The target is a DnaB-like helicase N-terminal domain-containing protein from Enterobacteriaceae.

Target sequence: MTTPVWRNDDLEGAVIGAFFLRGADPEVMDLLATLPADIFSVRAYQDIYTGICRQARVSGVIDPVLLCNEMPELAPVITDTGRKTWVKSSLEHYVAALRRNAALRDAEKTLNEALQKLRDAHTCEAAEDALKDA

Starting minibinder: MTREDFRFLARRILENLDEDVRRPPGPRRFRRQRRLARRFVERYLDDDDIPFAELQRIYQEELGRD

In silico complex, binder last:
């Protein structure tokens, strides 16, 4: 079964880059308070985002140069997000797109898990239970 | 982090800070940050004679604090 891809790695990196460009302004700080790290599908971006949240909370600064010093193993990835700087003025719009993609990925996971339970069902009762859990 | 990656990334951040009209007002503080960013880009960022560690220290002390 082929499913639509609700991933956009370039957009995720561009949103990270926009956080670095905007810094700790009030809109960014509101987003950091409400946006979970799992909105990003790429593990490196999740780790960088977690570092951004820590930096903002502890020192009131969002700065990729300083973050590279704290996370040297991710410095190439952090630097690469700086090359994706076109998202600055539309940050809220692109964050909404990432939230939608994450919600669709979660819905797909739930449906696939329910489908697997149905395929494994040995009784009508087990099949009924799998449908109720979906 | 290479010196070239630092140069690219710092230039992007500092030039955006200088041009960003959306930052909250604090005219004296905002003008100081713009002046420091402009000076760093103009005087230090491309000066290959400054040791890289010294360049990073200047960045952190003058531009990385709030």
């Amino acid at each position: 079964m082929t499913t639509p891809v609700w991933r956009n790695d370039d957009l995720e990196g561009a949103v990270i880059g926009a956080f670095f460009l905007r810094g700790a302004d009030p809109e960014v700080m509101d987003l950091l308070a409400t946006l979970p790290a799992d909105i990003f599908s790429v593990r490196a971006y999740q780790d960088i985002y977690t570092g951004i949240c820590r930096q903002a909370r502890v020192s009131g600064v969002i700065d990729p140069v300083l973050l590279c010093n704290e996370m040297p193993e991710l410095a190439p990835v952090i630097t690469d997000t700086g090359r994706k700087t076109w998202v600055k003025s539309s940050l809220e719009h692109y964050v909404a797109a990432l939230r939608r993609n994450a919600a669709l990925r979660d819905a797909e996971k739930t449906l696939n898990e329910a489908l697997q339970k149905l395929r494994d069902a040995h009784t009508c009762e087990a099949a009924e239970d799998a449908l109720k859990d979906a | 982090m290479t010196r070239e990656d630092f140069r690219f990334l710092a230039r992007r951040i500092l030039e955006n800070l200088d041009e960003d009209v959306r930052r909250p007002p604090g005219p004296r503080r905002f003008r100081r940050q713009r002046r420091l960013a402009r000076r760093f880009v103009e005087r230090y960022l491309d000066d290959d004679d400054i040791p890289f560690a010294e360049l990073q220290r200047i960045y952190q002390e003058e531009l990385g604090r709030d």

All structures and binding outcomes here are computed, and none has been measured in an experiment.

What does glutamine in place of the binder's Asp20 do, at a first-helix position with no steady hold on the target?

Prediction: The candidate scores above the start, and the mutation is kept. Gln20 hydrogen-bonds to the backbone of target Arg22, probably because it reaches farther than aspartate and can donate a hydrogen bond.

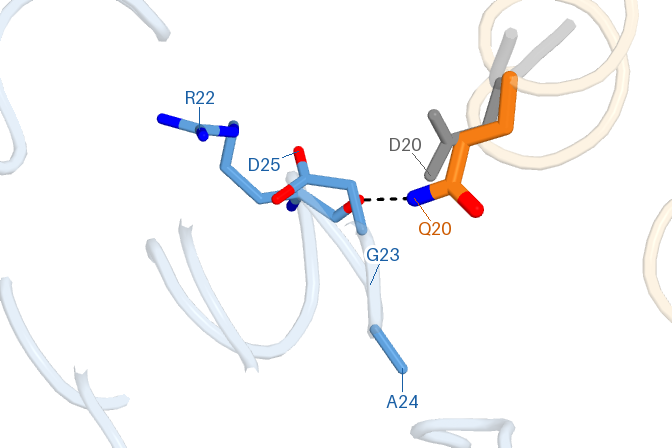
Glutamine (orange) in place of Asp20 (gray, overlaid on the new pose), with target Arg22 to Asp25 in blue. Only one of the repeated predictions is pictured each time, with dashes for its possible hydrogen bonds; the text goes by what most predictions agree on, which may be fewer bonds.

Binder Asp5, in the first helix, touches target Thr79 and forms a salt bridge with Arg83, while Gln33, in the second, rests on target Val61. What about proline in place of Asp5 with glutamate in place of Gln33?

Prediction: The pair scores far below the best design so far, with no reliable bound structure. Proline may disturb the helix and cannot form the salt bridge, but either mutation could be responsible.

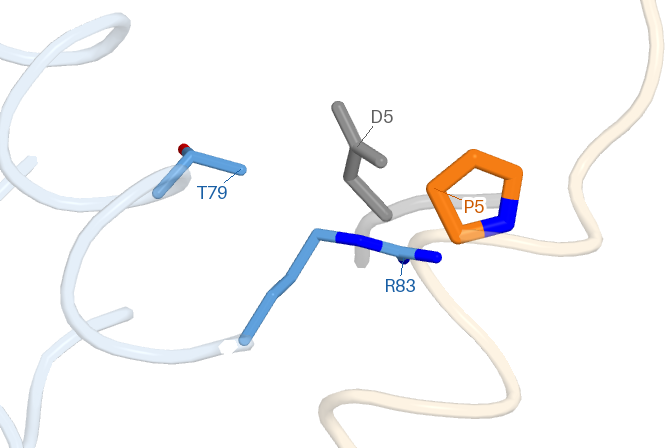
Proline in place of Asp5, overlaid on the earlier pose beside target Thr79 and Arg83.

The first helix's Arg23 pairs with target Asp25 and lies near the target's like-charged Arg22. How does isoleucine in place of Arg23 fare?

Prediction: Predicted affinity decreases sharply, and the binder's placement becomes uncertain. Losing a positive charge near an acidic residue may be the cause.

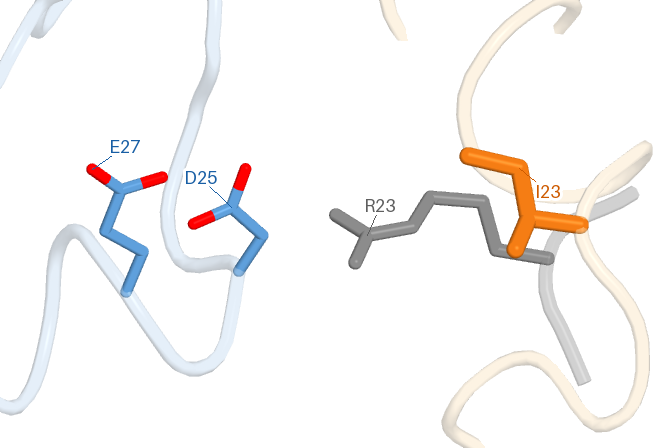
Isoleucine in place of Arg23, with target Asp25 and Glu27.

On the same helix, Arg12 touches target Leu21 and hydrogen-bonds to the backbone of Gly82 and Lys84. What follows from glutamine in place of Arg12?

Prediction: The mutation is predicted to be neutral and is not kept. Gln12 retains only the Leu21 contact, suggesting that those hydrogen bonds add little.

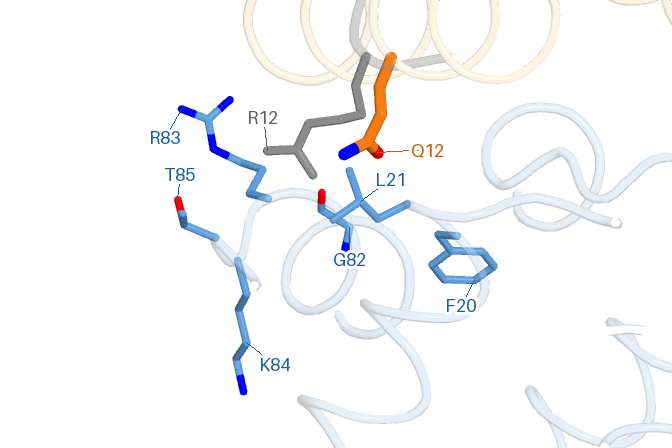
Glutamine in place of Arg12, with target Leu21, Gly82 and Lys84.

Farther along, binder Asn16 touches target Leu21 and hydrogen-bonds to its backbone, and Glu19 forms a salt bridge with target Lys88. What about aspartate in place of Asn16 with tryptophan in place of Glu19?

Prediction: The modelled interaction gets weaker, and no dependable pose emerges. Aspartate lacks the amide donor and tryptophan lacks the charge, so either loss could matter.

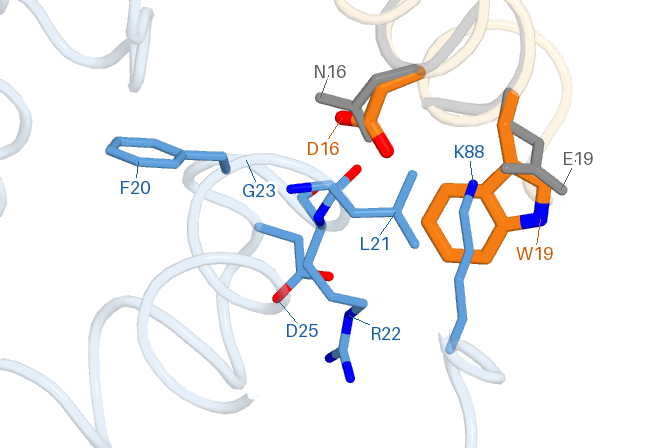
Aspartate in place of Asn16 and tryptophan in place of Glu19, overlaid on the earlier pose near target Leu21 and Lys88.

The second helix's Arg29 lies along target Ser59 to Val61, hydrogen-bonding to the Ser59 backbone. The third helix's Tyr59 hydrogen-bonds to target Asp63 and touches Val65 and Leu66. What happens with leucine in place of Arg29 and glutamate in place of Tyr59?

Prediction: This candidate scores far below the best design so far and cannot be placed reliably. Repulsion between glutamate and Asp63 is plausible, though the two mutations are not separated.

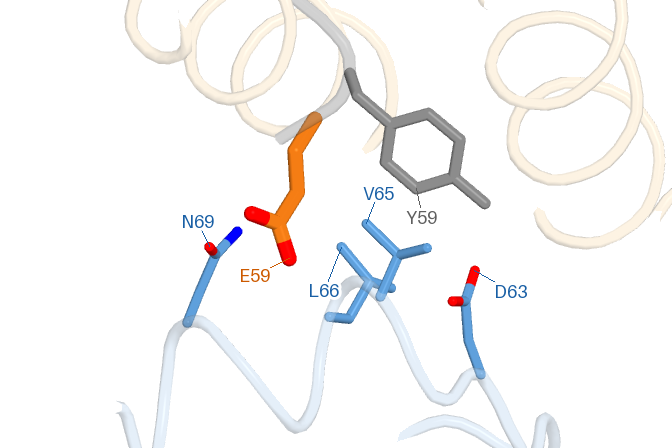
Glutamate in place of Tyr59, overlaid on the earlier pose near target Asp63, Val65 and Leu66.

How does tyrosine in place of the binder's Gln33, which leans on target Val61, turn out?

Prediction: It is predicted to be strongly deleterious. Without a trustworthy pose, crowding by the ring is only a guess.

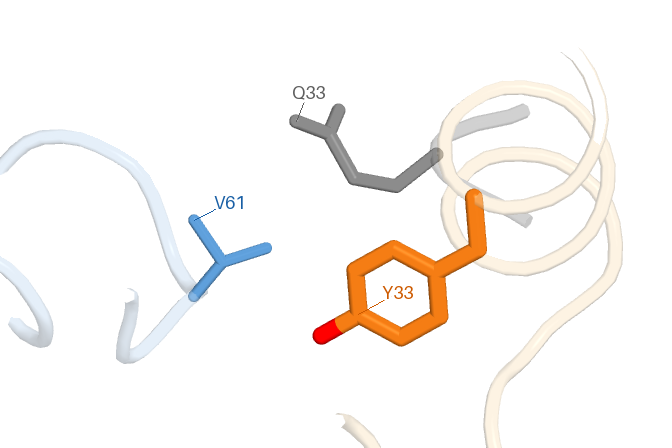
Tyrosine in place of Gln33, overlaid on the earlier pose beside target Val61.

And methionine in place of Gln33, facing the same valine?

Prediction: Again predicted affinity decreases greatly, leaving the pose uncertain. Methionine is close to glutamine in size, so both results may reflect a need for the polar amide, although the contacts do not show why.

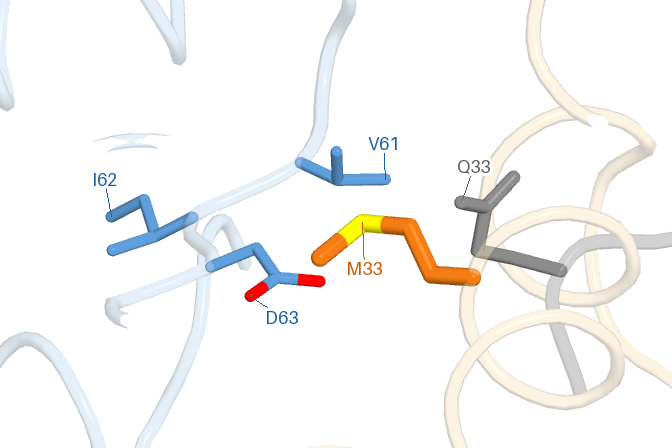
Methionine in place of Gln33, overlaid on the earlier pose near target Val61 to Asp63.

What of tyrosine in place of Arg12, the binder residue that meets target Leu21 and the backbone of Gly82 and Lys84?

Prediction: The candidate scores below the best design so far. Tyr12 touches target Phe20 and Leu21 and hydrogen-bonds to the Gly17 and Leu21 backbones, while binder Leu9 and Arg29 lose target Gly82 and Gly60, respectively. Since glutamine is tolerated, the bulky ring may be unsettling the fit.

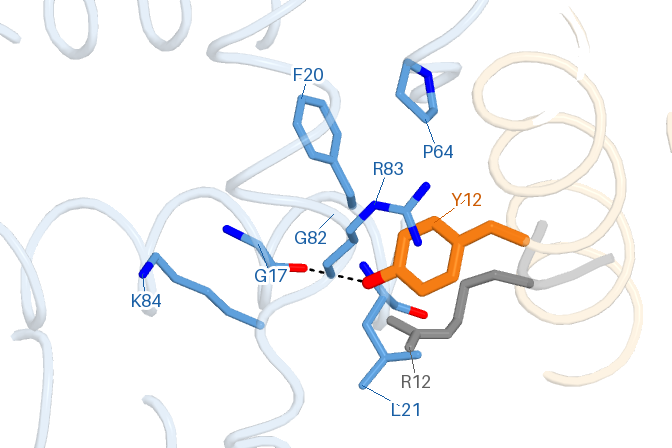
Tyrosine in place of Arg12, with target Gly17, Phe20 and Leu21.

Met1, in the binder's opening loop, only grazes target Cys68 and Thr79. What does valine in place of Met1 do?

Prediction: The modelled interaction gets much weaker, with no convincing bound arrangement. Such light contacts do not explain so large an effect.

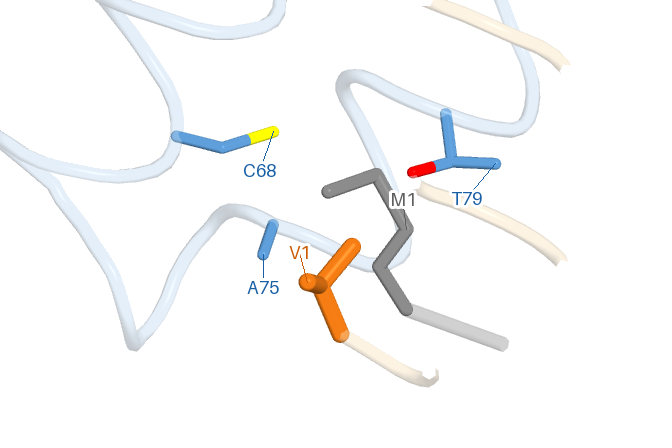
Valine in place of Met1, with target Cys68, Ala75 and Thr79.

What about lysine in place of Arg23, the binder's salt-bridge partner for target Asp25?

Prediction: Predicted affinity is about unchanged, and arginine stays. Lys23 makes no lasting target contact, so the contrast with isoleucine suggests that positive charge matters more than a particular salt bridge.

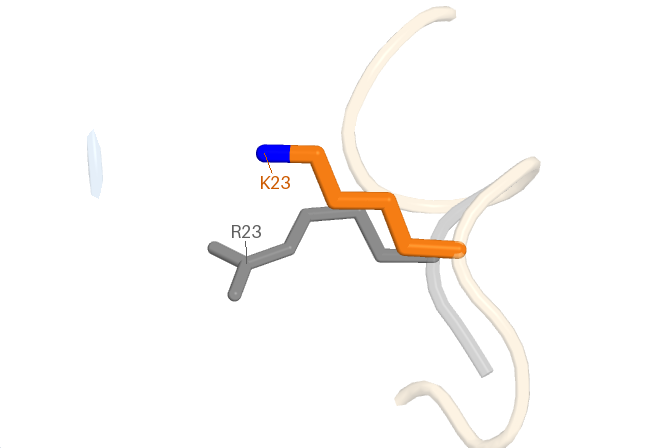
Lysine in place of Arg23, with the old binder overlaid on the new pose and no target residue near enough to draw.

How does histidine in place of the binder's Arg29 fare, where arginine spans target Ser59 to Val61?

Prediction: It scores about level with the best design so far and is not adopted. His29 touches only target Gly60 and hydrogen-bonds to its backbone, apparently an adequate substitute.

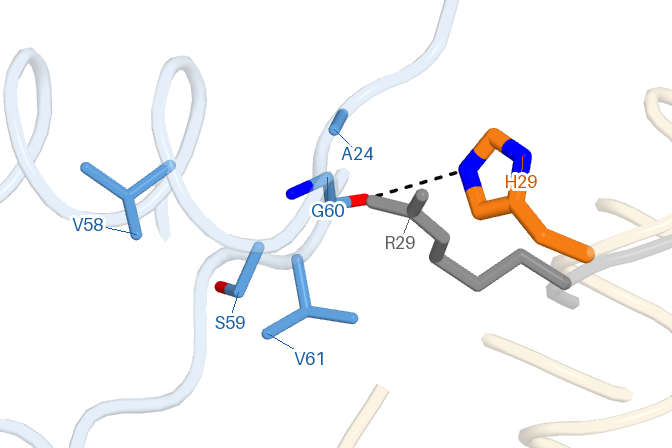
Histidine in place of Arg29, with target Ser59, Gly60 and Val61.

The first helix's Phe8 lies against target Arg83. What comes of aspartate in place of Phe8?

Prediction: The mutation is predicted to be highly deleterious, and the pose is unresolved. A short acid probably cannot replace the broad surface that a ring offers arginine, despite its complementary charge.

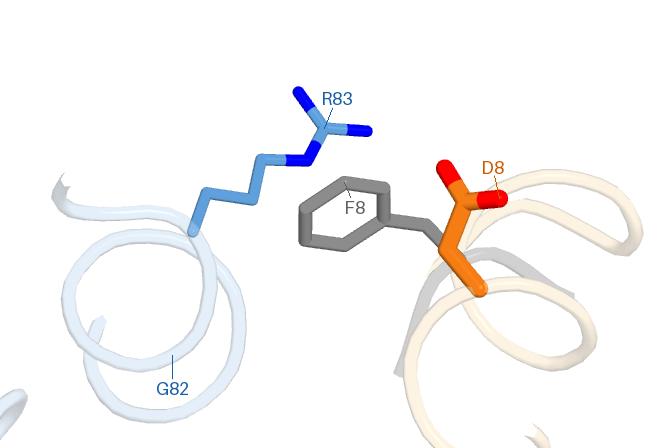
Aspartate in place of Phe8, with target Gly82 and Arg83.

Binder Phe6, in the first helix, touches target Val65, while Pro24, in the following loop, has no stable partner. What happens with leucine in place of Phe6 and histidine in place of Pro24?

Prediction: Predicted affinity increases, and both mutations carry forward. Leu6 still meets Val65, His24 reaches target Pro26, and binder Arg29 gains a hydrogen bond to the target's Gly60 backbone. Binder Ile13 slips off target Asp63 and Val65. The added loop contact may help, but neither mutation can be credited alone.

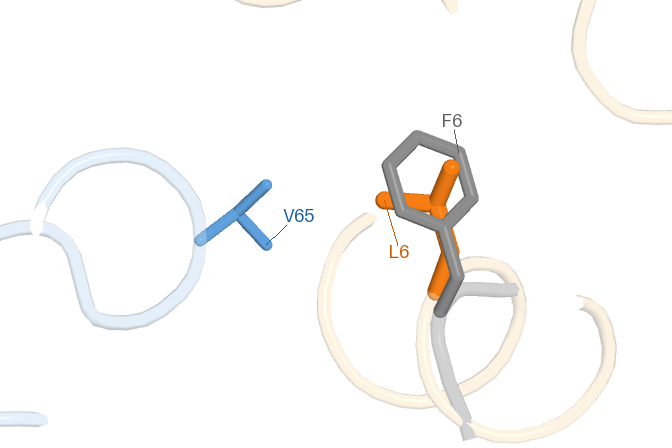
Leucine in place of Phe6, with target Val65.

Ile13, midway along the first helix, now touches only target Pro64. What does glutamine in place of Ile13 bring?

Prediction: The modelled interaction gets weaker. Gln13 touches target Asp63, Pro64 and Val65, but the binder shifts, and its Asp5, Leu6 and Leu9 lose target Thr79, Val65 and Gly82, respectively. Those losses may outweigh the gains.

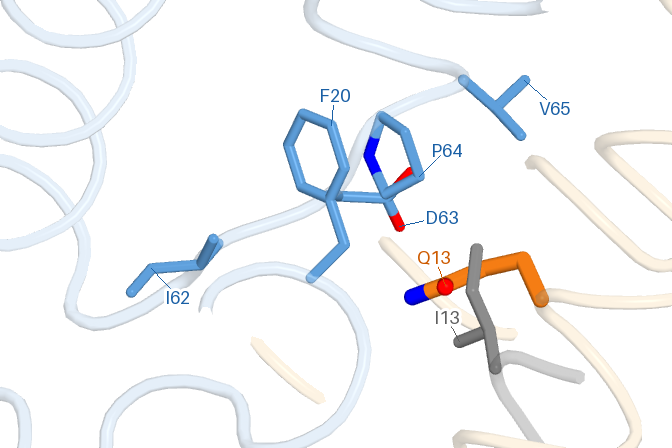
Glutamine in place of Ile13, with target Asp63, Pro64 and Val65.

What about tyrosine in place of the binder's Asp5, which touches target Thr79 and pairs with Arg83?

Prediction: The candidate scores far below the best design so far and has no reliable pose. Like proline earlier, tyrosine removes the charge, suggesting that the salt bridge matters.

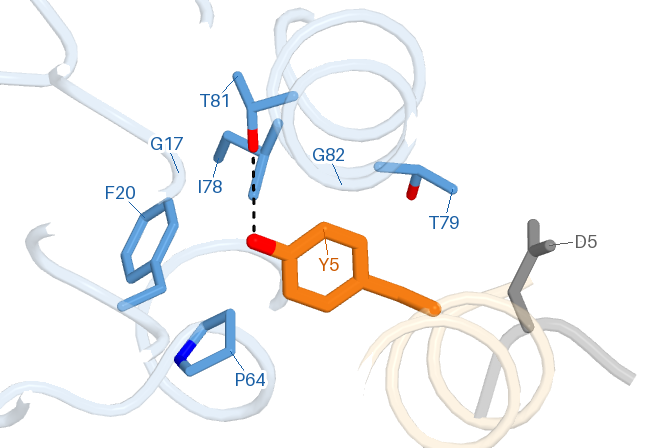
Tyrosine in place of Asp5, with target Phe20, Pro64, Thr79 and Gly82.

And histidine in place of Ile13, the binder residue resting on target Pro64?

Prediction: Predicted affinity increases greatly, and the mutation is kept. His13 retains Pro64 and hydrogen-bonds to target Asp63. Binder Phe8 gains target Thr79 and Gly82, and Met1 gains target Ala75, though Gln20 loses its bond to target Arg22. The ring plausibly combines packing with a hydrogen bond that neither isoleucine nor glutamine makes here.

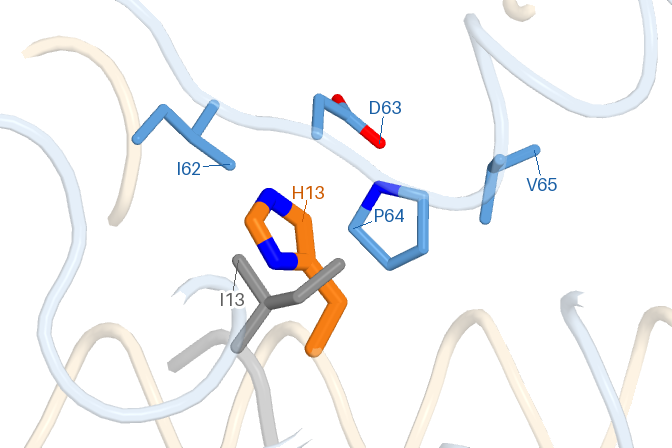
Histidine in place of Ile13, with target Ile62 to Val65.

Binder Gln33 still touches target Val61, and Tyr59 meets target Asp63, Val65 and Leu66. What follows from tyrosine in place of Gln33 with arginine in place of Tyr59?

Prediction: The pair is predicted to be strongly deleterious. Both residues keep those neighbours, with Tyr33 hydrogen-bonding to Asp63 and Arg59 forming a salt bridge to it, but binder Leu9 loses target Pro64 and Val65. New polar bonds may not repay lost packing, and Tyr33, deleterious alone earlier, could account for the drop.

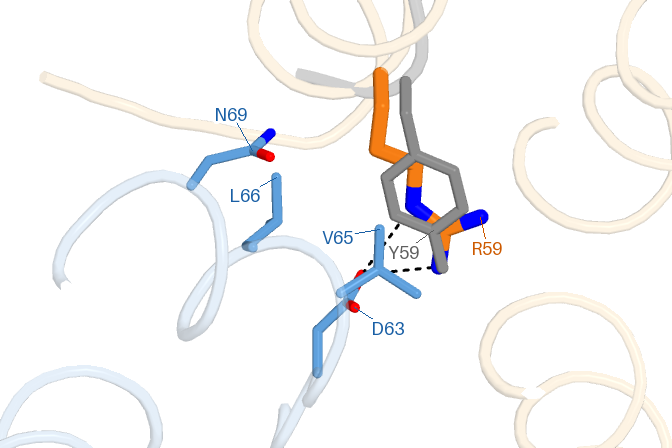
Arginine in place of Tyr59, with target Asp63, Val65 and Leu66.

Binder Arg23 now rests against target Arg22 despite their like charges. How does tyrosine in place of Arg23 fare?

Prediction: It scores below the best design so far. Tyr23 finds no steady partner, and binder Met1, Phe8 and Leu9 each lose a contact. This again fits a preference for positive charge here.

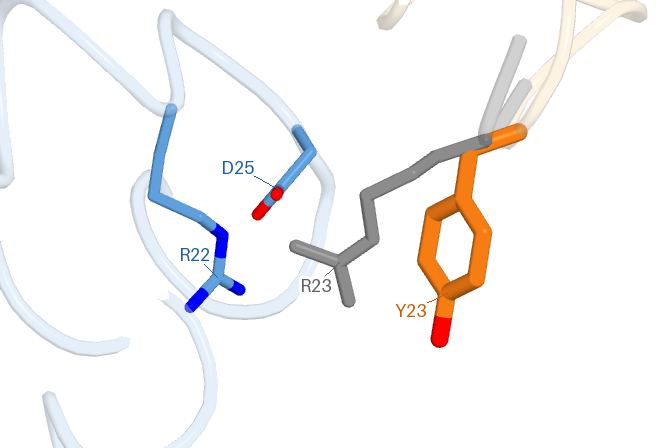
Tyrosine in place of Arg23, with target Arg22 and Asp25.

The best design overall carries Leu6, His13, Gln20 and His24, and it scores far above the start.

Its sequence: MTREDLRFLARRHLENLDEQVRRHPGPRRFRRQRRLARRFVERYLDDDDIPFAELQRIYQEELGRD

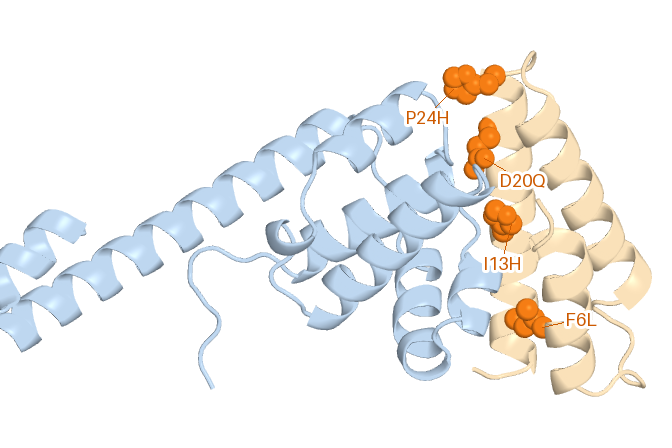
The final complex, with the target pale blue, the binder pale orange and the side chains that differ from the start as orange spheres.

The predictions favor a binder whose first helix lays hydrophobic Leu6 and Leu9 on the target's Pro64 and Val65 patch, with aromatic Phe8 and acidic Asp5 meeting target Arg83. Target Asp63 appears best served by rings that both pack and hydrogen-bond, as His13 and Tyr59 do. Also favored are glutamine at binder position 20 to reach the target backbone around Leu21, glutamine at 33 beside target Val61, a positive residue at 23 and methionine at 1. Leu6 and His24 are supported only as a pair, while positions 12 and 29 tolerate glutamine and histidine, respectively.

The predictions argue against removing the charge at binder positions 5 or 23, or placing an acid at 8, tyrosine at 12, glutamine at 13, or tyrosine or methionine at 33. New contacts alone are a poor guide, since several candidates gain them and still score below the design they come from.